Redesigning an antibody against a bacterial ACT domain

The binder covers a surface made mostly of loops, with short pieces of helix and strand, on a bacterial ACT domain-containing protein. Small nonpolar side chains mix with charged ones across this patch.

Target: MTRALRFSRVPGSFAISRLAAHAAVPEWALRGLFFSVTSTGEELSIVCAGAQVPAEIVHENGWACLKLHGPFPFSETGILASFVRPLSERAIPIFAVSTFDTDYVLVKEEWVEKAVQALREAGHEEAQGQNP

Starting antibody Fv: VH: QVQLVQSGAEVKKPGSSVKVSCEASGVSLDIYFQSWVRQAPGQGLEWMGGILVEEDTTNYAQKFQGRVTITADGLTSTVYMELSRLRSEDTAVYFCARFEQPTDESGSLKIIWGQGTMVTVSA VL: DIQMTQSPSSLSASVGDRVTITCRASQSISYGLNWYQQKPGKAPSLLIFSGDYLESGVPSRFSGSGSGTDFTLTISSLQPEDFATYYCQQSYELPKTFGQGTKVEIK

Every structure and binding outcome here is a computational prediction, not a measurement. Binder residues are marked VH or VL and numbered sequentially along each chain; unmarked residues belong to the target. Each step mutates the best design so far and is compared with it.

1. Q: True or false: VH D104I with VL Y53Q/E93T is predicted to bind less tightly than the starting design. A: True, far less tightly. Beforehand, VL Tyr53 in CDR-L2 packs against and hydrogen-bonds to Arg31, while VH Asp104 and VL Glu93 only graze Ala24 and Ala55. Losing the ring may matter, but the variant has no reliable pose to inspect. The starting design stays.

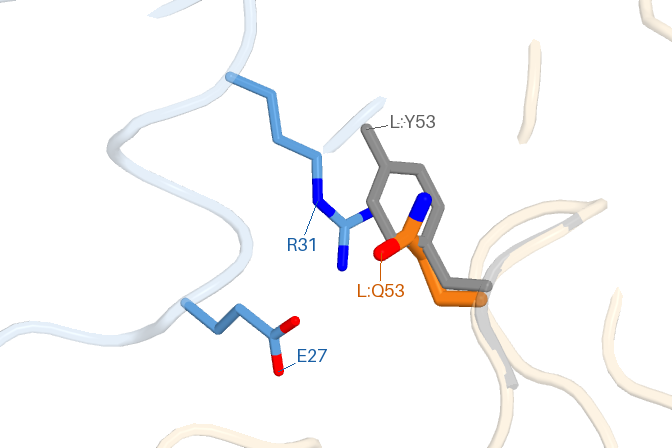
VL Y53Q near Glu27 and Arg31, overlaid on the earlier pose, with the old side chain gray, the new one orange and target residues blue. Dashes in these pictures mark polar contacts in a single prediction; the text counts only contacts that most of the models share.

2. Q: Does VH L52E/E55P/L109W show enhanced predicted affinity? A: No, greatly diminished. VH Leu52 in CDR-H2 originally rests on Val58, while VH Glu55 and VH Leu109 skim Val58 and Pro54. A charge beside nonpolar Val58 is plausibly costly, but no dependable pose emerges, and the three mutations cannot be separated. All are dropped.

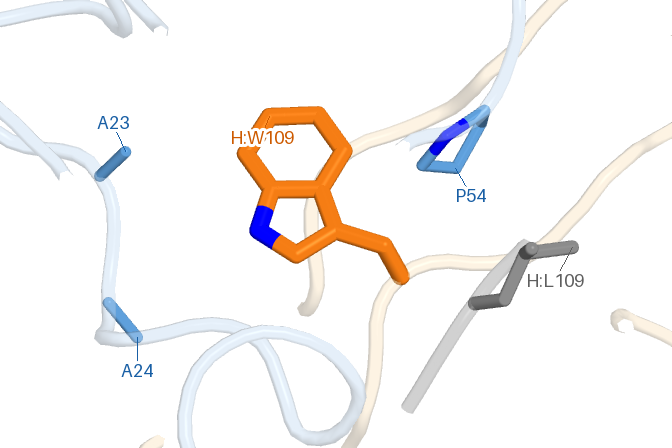
VH L109W overlaid on the earlier pose, with Ala23, Ala24 and Pro54.

3. Q: Will VH L52F/F99R with VL L94F let the binder engage the target more strongly in the model? A: Yes, more strongly. VH Phe52 reaches beyond Val58 to Glu56 and Ile57. VH Arg99 in CDR-H3 gives up Ile57 but keeps Pro54 and adds a salt bridge to its Glu56 contact. VL Phe94 covers Glu56 as well as Ala55. Elsewhere, VL gains contacts with Glu27 and Arg31, while VH loses some packing around Ala23 to Pro26. Broader rings and a complementary charge probably suit this loop, though the credit is shared. All three carry forward.

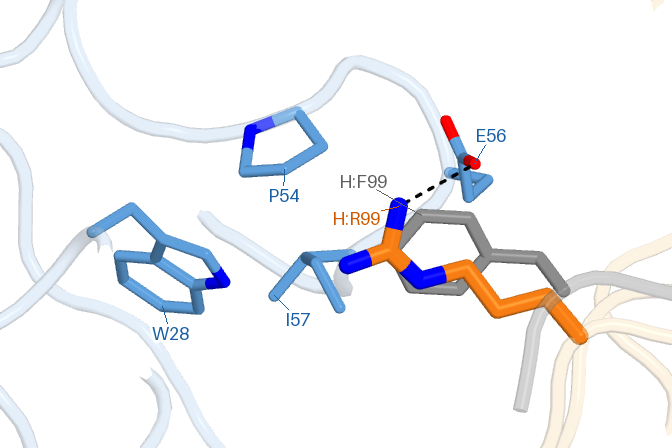
VH F99R with Trp28, Pro54, Glu56 and Ile57.

4. Q: Is it true that VH F33W/F52Y/E55I would leave predicted binding unaffected? A: No, it would drop sharply. In the best design so far, VH Phe33 lies against Glu56, VH Phe52 spans Glu56 to Val58, and VH Glu55 touches Val58. Enlarging both rings might crowd this spot, but the variant cannot be placed with confidence. It is set aside.

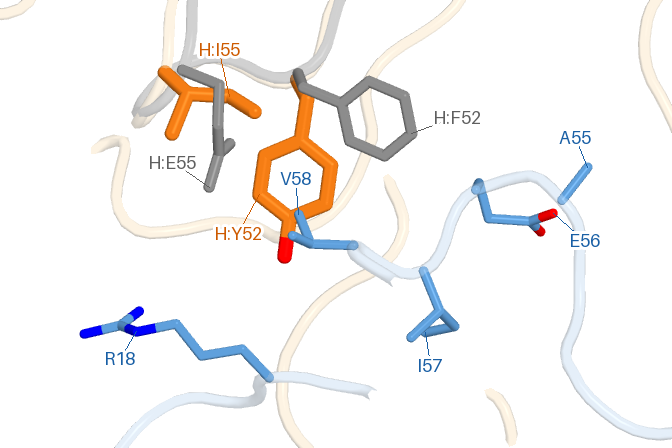
VH F52Y/E55I overlaid on the earlier pose, with Arg18 and Ala55 through Val58.

5. Q: True or false: with VL S50F, the binder is no longer expected to bind as well. A: True, it is expected to bind less well. VL Ser50 in CDR-L2 hydrogen-bonds to Glu27 and makes a backbone hydrogen bond with Arg31. Phenylalanine replaces both with packing on Trp28 and Arg31, apparently a poor trade between two charged residues. The serine stays.

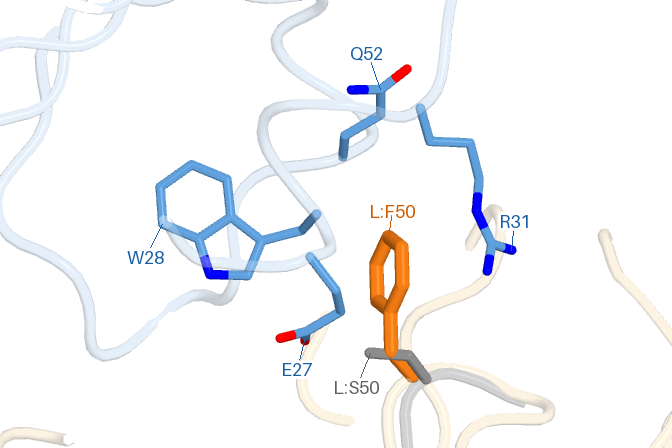
VL S50F with Glu27, Trp28, Arg31 and Gln52.

6. Q: Going by predicted binding, is VL Y31D a mutation I would regret ordering? A: Probably; binding gets worse. Like the tyrosine, VL Asp31 in CDR-L1 packs on Arg31, and it adds a salt bridge. However, VL Ser50 loses its packing on Glu27, and VL Lys96 its packing on Glu56. The new charge pair seems not to repay the lost ring and looser fit, so the tyrosine remains.

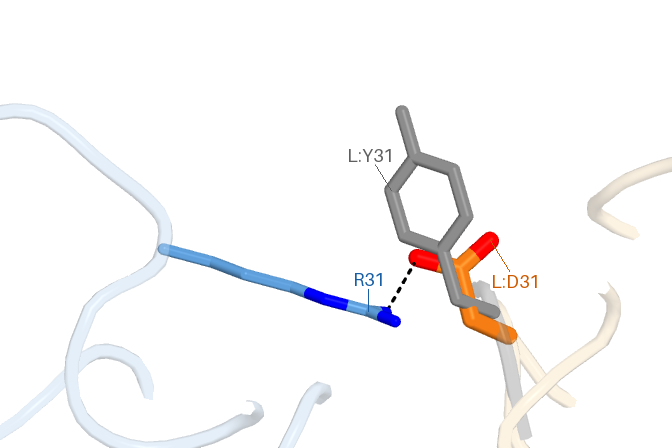
VL Y31D beside the target's Arg31.

7. Q: True or false: VH E54Q is predicted to bind less tightly than the best design so far. A: False; binding is roughly equal. VH Glu54 in CDR-H2 forms a salt bridge with Arg18, which glutamine hardly reaches. That bridge presumably contributes little, as often happens when water competes for the charges. With no gain, the glutamate is kept.

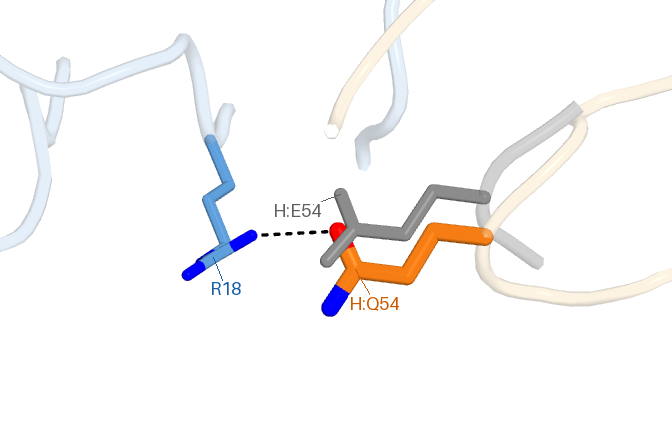
VH E54Q beside Arg18.

8. Q: Does VH Q101I/T103Q with VL S30D show enhanced affinity in the prediction? A: No, much diminished. VH Ile101 keeps Leu19 and adds Ala23, but its side chain cannot make the glutamine's hydrogen bond to the Ala20 backbone. VH Gln103 settles against His22, VL Asp30 stays on Ala51, and VH Phe52 loses Ile57. The missing hydrogen bond is one plausible cause among several. Nothing is kept.

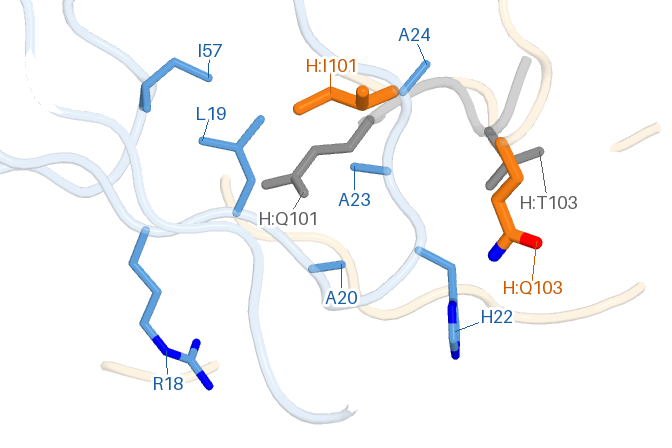
VH Q101I/T103Q with Leu19, Ala20, His22 and Ala23.

9. Q: Will VH E55H with VL F49Y/S91A give stronger modelled engagement? A: No, weaker. VH His55 still touches Val58, framework residue VL Tyr49 still packs on Glu27, and VL Ala91 retains the backbone hydrogen bond with Ala55. These unchanged contacts leave the decline unexplained, and the variant is dropped.

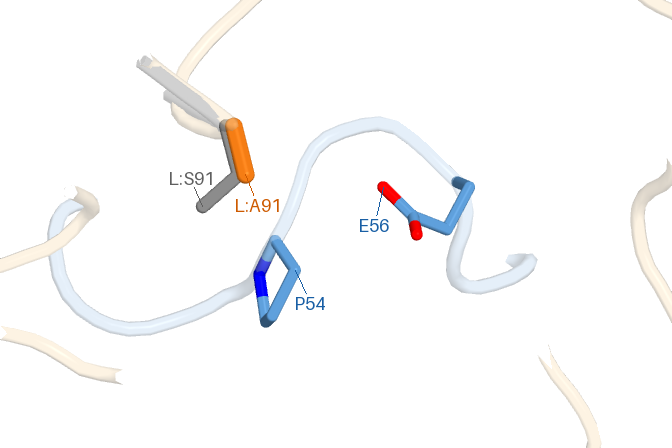
VL S91A with Pro54 and Glu56.

10. Q: Is it true that VH E105Y would leave computed binding unaffected? A: No, it would rise. VH Glu105 in CDR-H3 only brushes Ala24 and Val25. Tyrosine packs on Ala24 and hydrogen-bonds to the Val25 backbone. A ring with a hydroxyl likely suits this stretch, which offers small nonpolar side chains and accessible backbone. This becomes the best design so far.

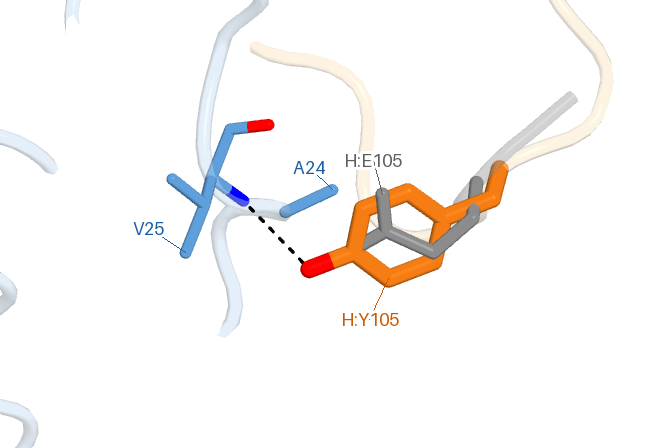
VH E105Y with Ala24 and Val25.

11. Q: True or false: with VH Q101Y/Y105P and VL S91H, predicted binding falls short of the best design so far. A: True, it falls short. VH Tyr101 packs on Leu19, Pro26 and Ile57 but forfeits the Ala20 hydrogen bond, and VH Pro105 makes no lasting contact. VL His91 adds Pro54, while VL Ser50 lets go of Glu27. The extra packing probably fails to offset the lost hydrogen bonds. None is adopted.

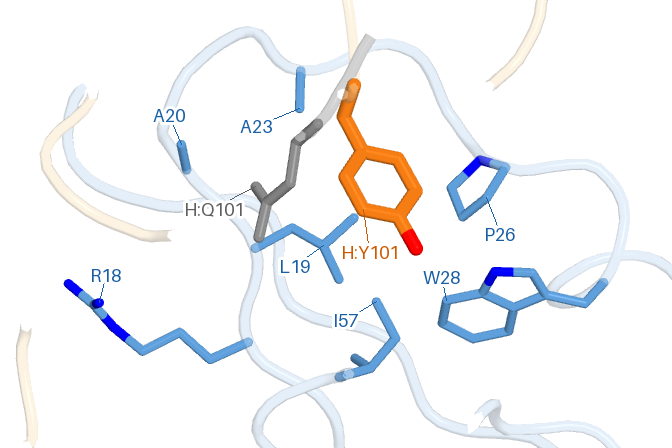
VH Q101Y with Leu19, Ala20, Pro26 and Ile57.

12. Q: Would the predictions make me regret ordering VH D104N with VL F49V/Y92F? A: Probably; modelled binding gets far worse. VL Val49 scarcely reaches Glu27, where the ring used to pack. VH Asn104 grazes His22 instead of Ala24, and VL Phe92 stays on Ala51. VH Phe52 loses Ile57, VH Arg99 loses Pro54, and VH Pro102 loses its backbone hydrogen bond with Ala24. This suggests a broadly disturbed fit, and the set is discarded.

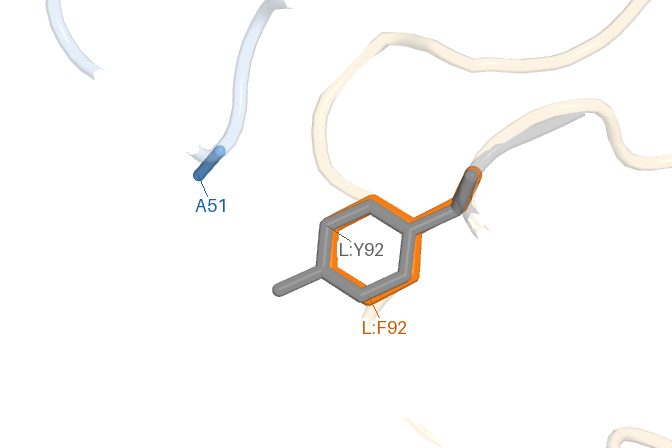
VL Y92F beside Ala51.

13. Q: True or false: VL Y53F is predicted to bind less tightly than the best design so far. A: True, much less tightly. The ring still packs on Glu27 and adds Arg31, so local contacts do not explain the loss. CDR-H3 changes may: VH Tyr105 trades packing on Ala24 for His22, VH Pro102 loses its Ala24 hydrogen bond, and VH Arg99 leaves Pro54. The mutation is not kept at this step.

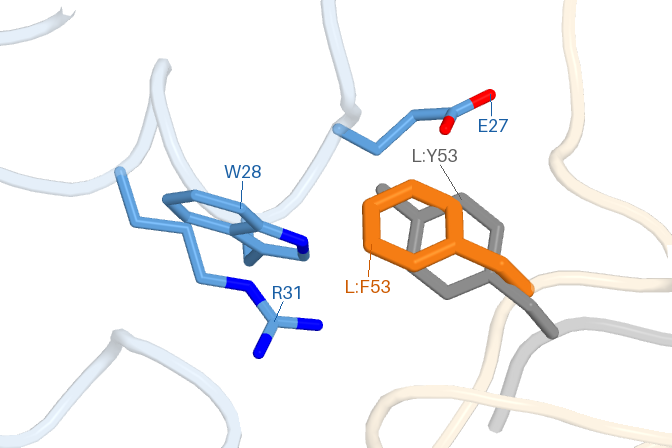
VL Y53F with Glu27, Trp28 and Arg31.

14. Q: Does VH S108T show enhanced computed affinity? A: No, diminished. Neither serine nor threonine holds a steady target contact here, so the interface gives no direct explanation. The branched side chain might alter the shape of CDR-H3. The serine stays.

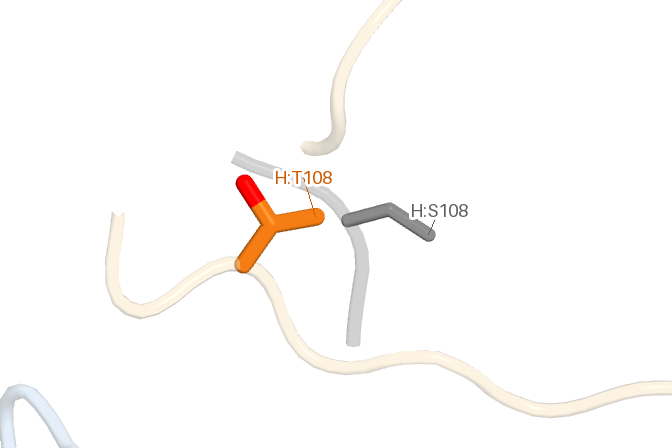
VH S108T, with no target residue close enough to draw.

15. Q: Will VL Y53F/S91Y/K96L let the binder engage the target more strongly in the prediction? A: Yes, more strongly. In CDR-L3, VL Tyr91 keeps the backbone hydrogen bond with Ala55 and adds packing on Pro54. VL Leu96 stays against Glu56 without the lysine's salt bridge, and VL Phe53 packs on Glu27. VL Ser30 gains a hydrogen bond to Gln52, while VL Ser50 loses its bond with Arg31 and VL Phe94 leaves Glu56. Since VL Y53F alone fares badly, the gain probably depends on the CDR-L3 pair. All three are kept.

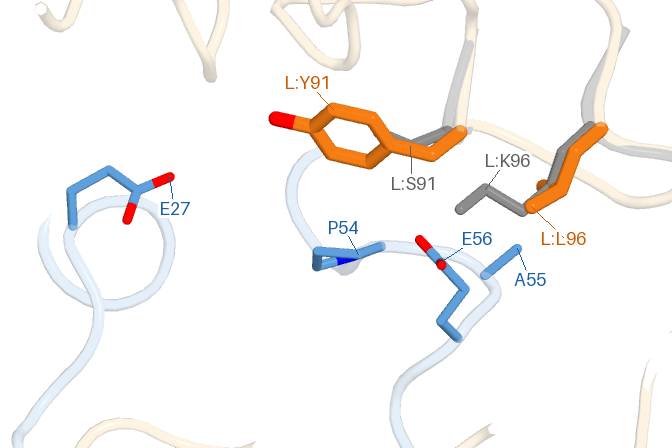
VL S91Y/K96L with Glu27, Pro54, Ala55 and Glu56.

The best design overall combines VH L52F/F99R/E105Y with VL Y53F/S91Y/L94F/K96L. It is predicted to bind far better than the start, with a confidently modelled interface.

Final design: VH: QVQLVQSGAEVKKPGSSVKVSCEASGVSLDIYFQSWVRQAPGQGLEWMGGIFVEEDTTNYAQKFQGRVTITADGLTSTVYMELSRLRSEDTAVYFCARREQPTDYSGSLKIIWGQGTMVTVSA VL: DIQMTQSPSSLSASVGDRVTITCRASQSISYGLNWYQQKPGKAPSLLIFSGDFLESGVPSRFSGSGSGTDFTLTISSLQPEDFATYYCQQYYEFPLTFGQGTKVEIK

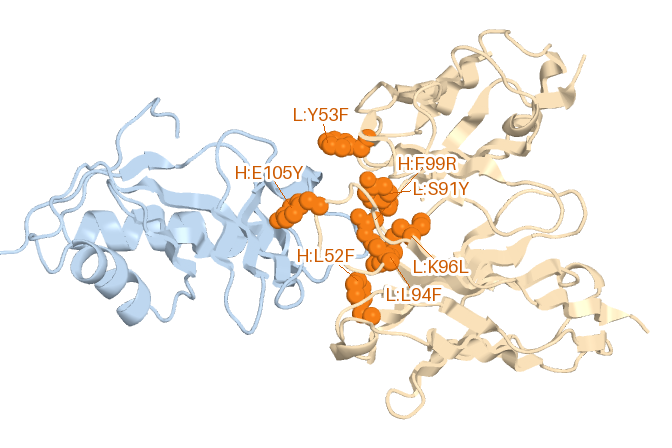
The final complex, with the target pale blue, the binder pale orange and side chains that differ from the start as orange spheres.

What does this target want? Around Pro54 to Val58, the predictions favor rings at VH 33, VH 52, VL 91 and VL 94, leucine at VL 96, and VH Arg99 pairing with Glu56, though these were tested only in combinations. From Leu19 to Val25, they favor hydrogen bonds to the target's backbone, from VH Gln101, VH Pro102 and VH Tyr105, the clearest single gain. Near Glu27 and Arg31, they favor small, polar VL Ser50 alongside rings at VL 31, 49 and 53.

The predictions argue against phenylalanine at VL 50, aspartate at VL 31, threonine at VH 108, and removing the hydroxyl of VL Tyr53 on its own. Both sets that replace VH Gln101 also lose ground. Salt bridges deserve no automatic credit: the one to Arg18 appears dispensable, and adding one to Arg31 accompanies weaker predicted binding.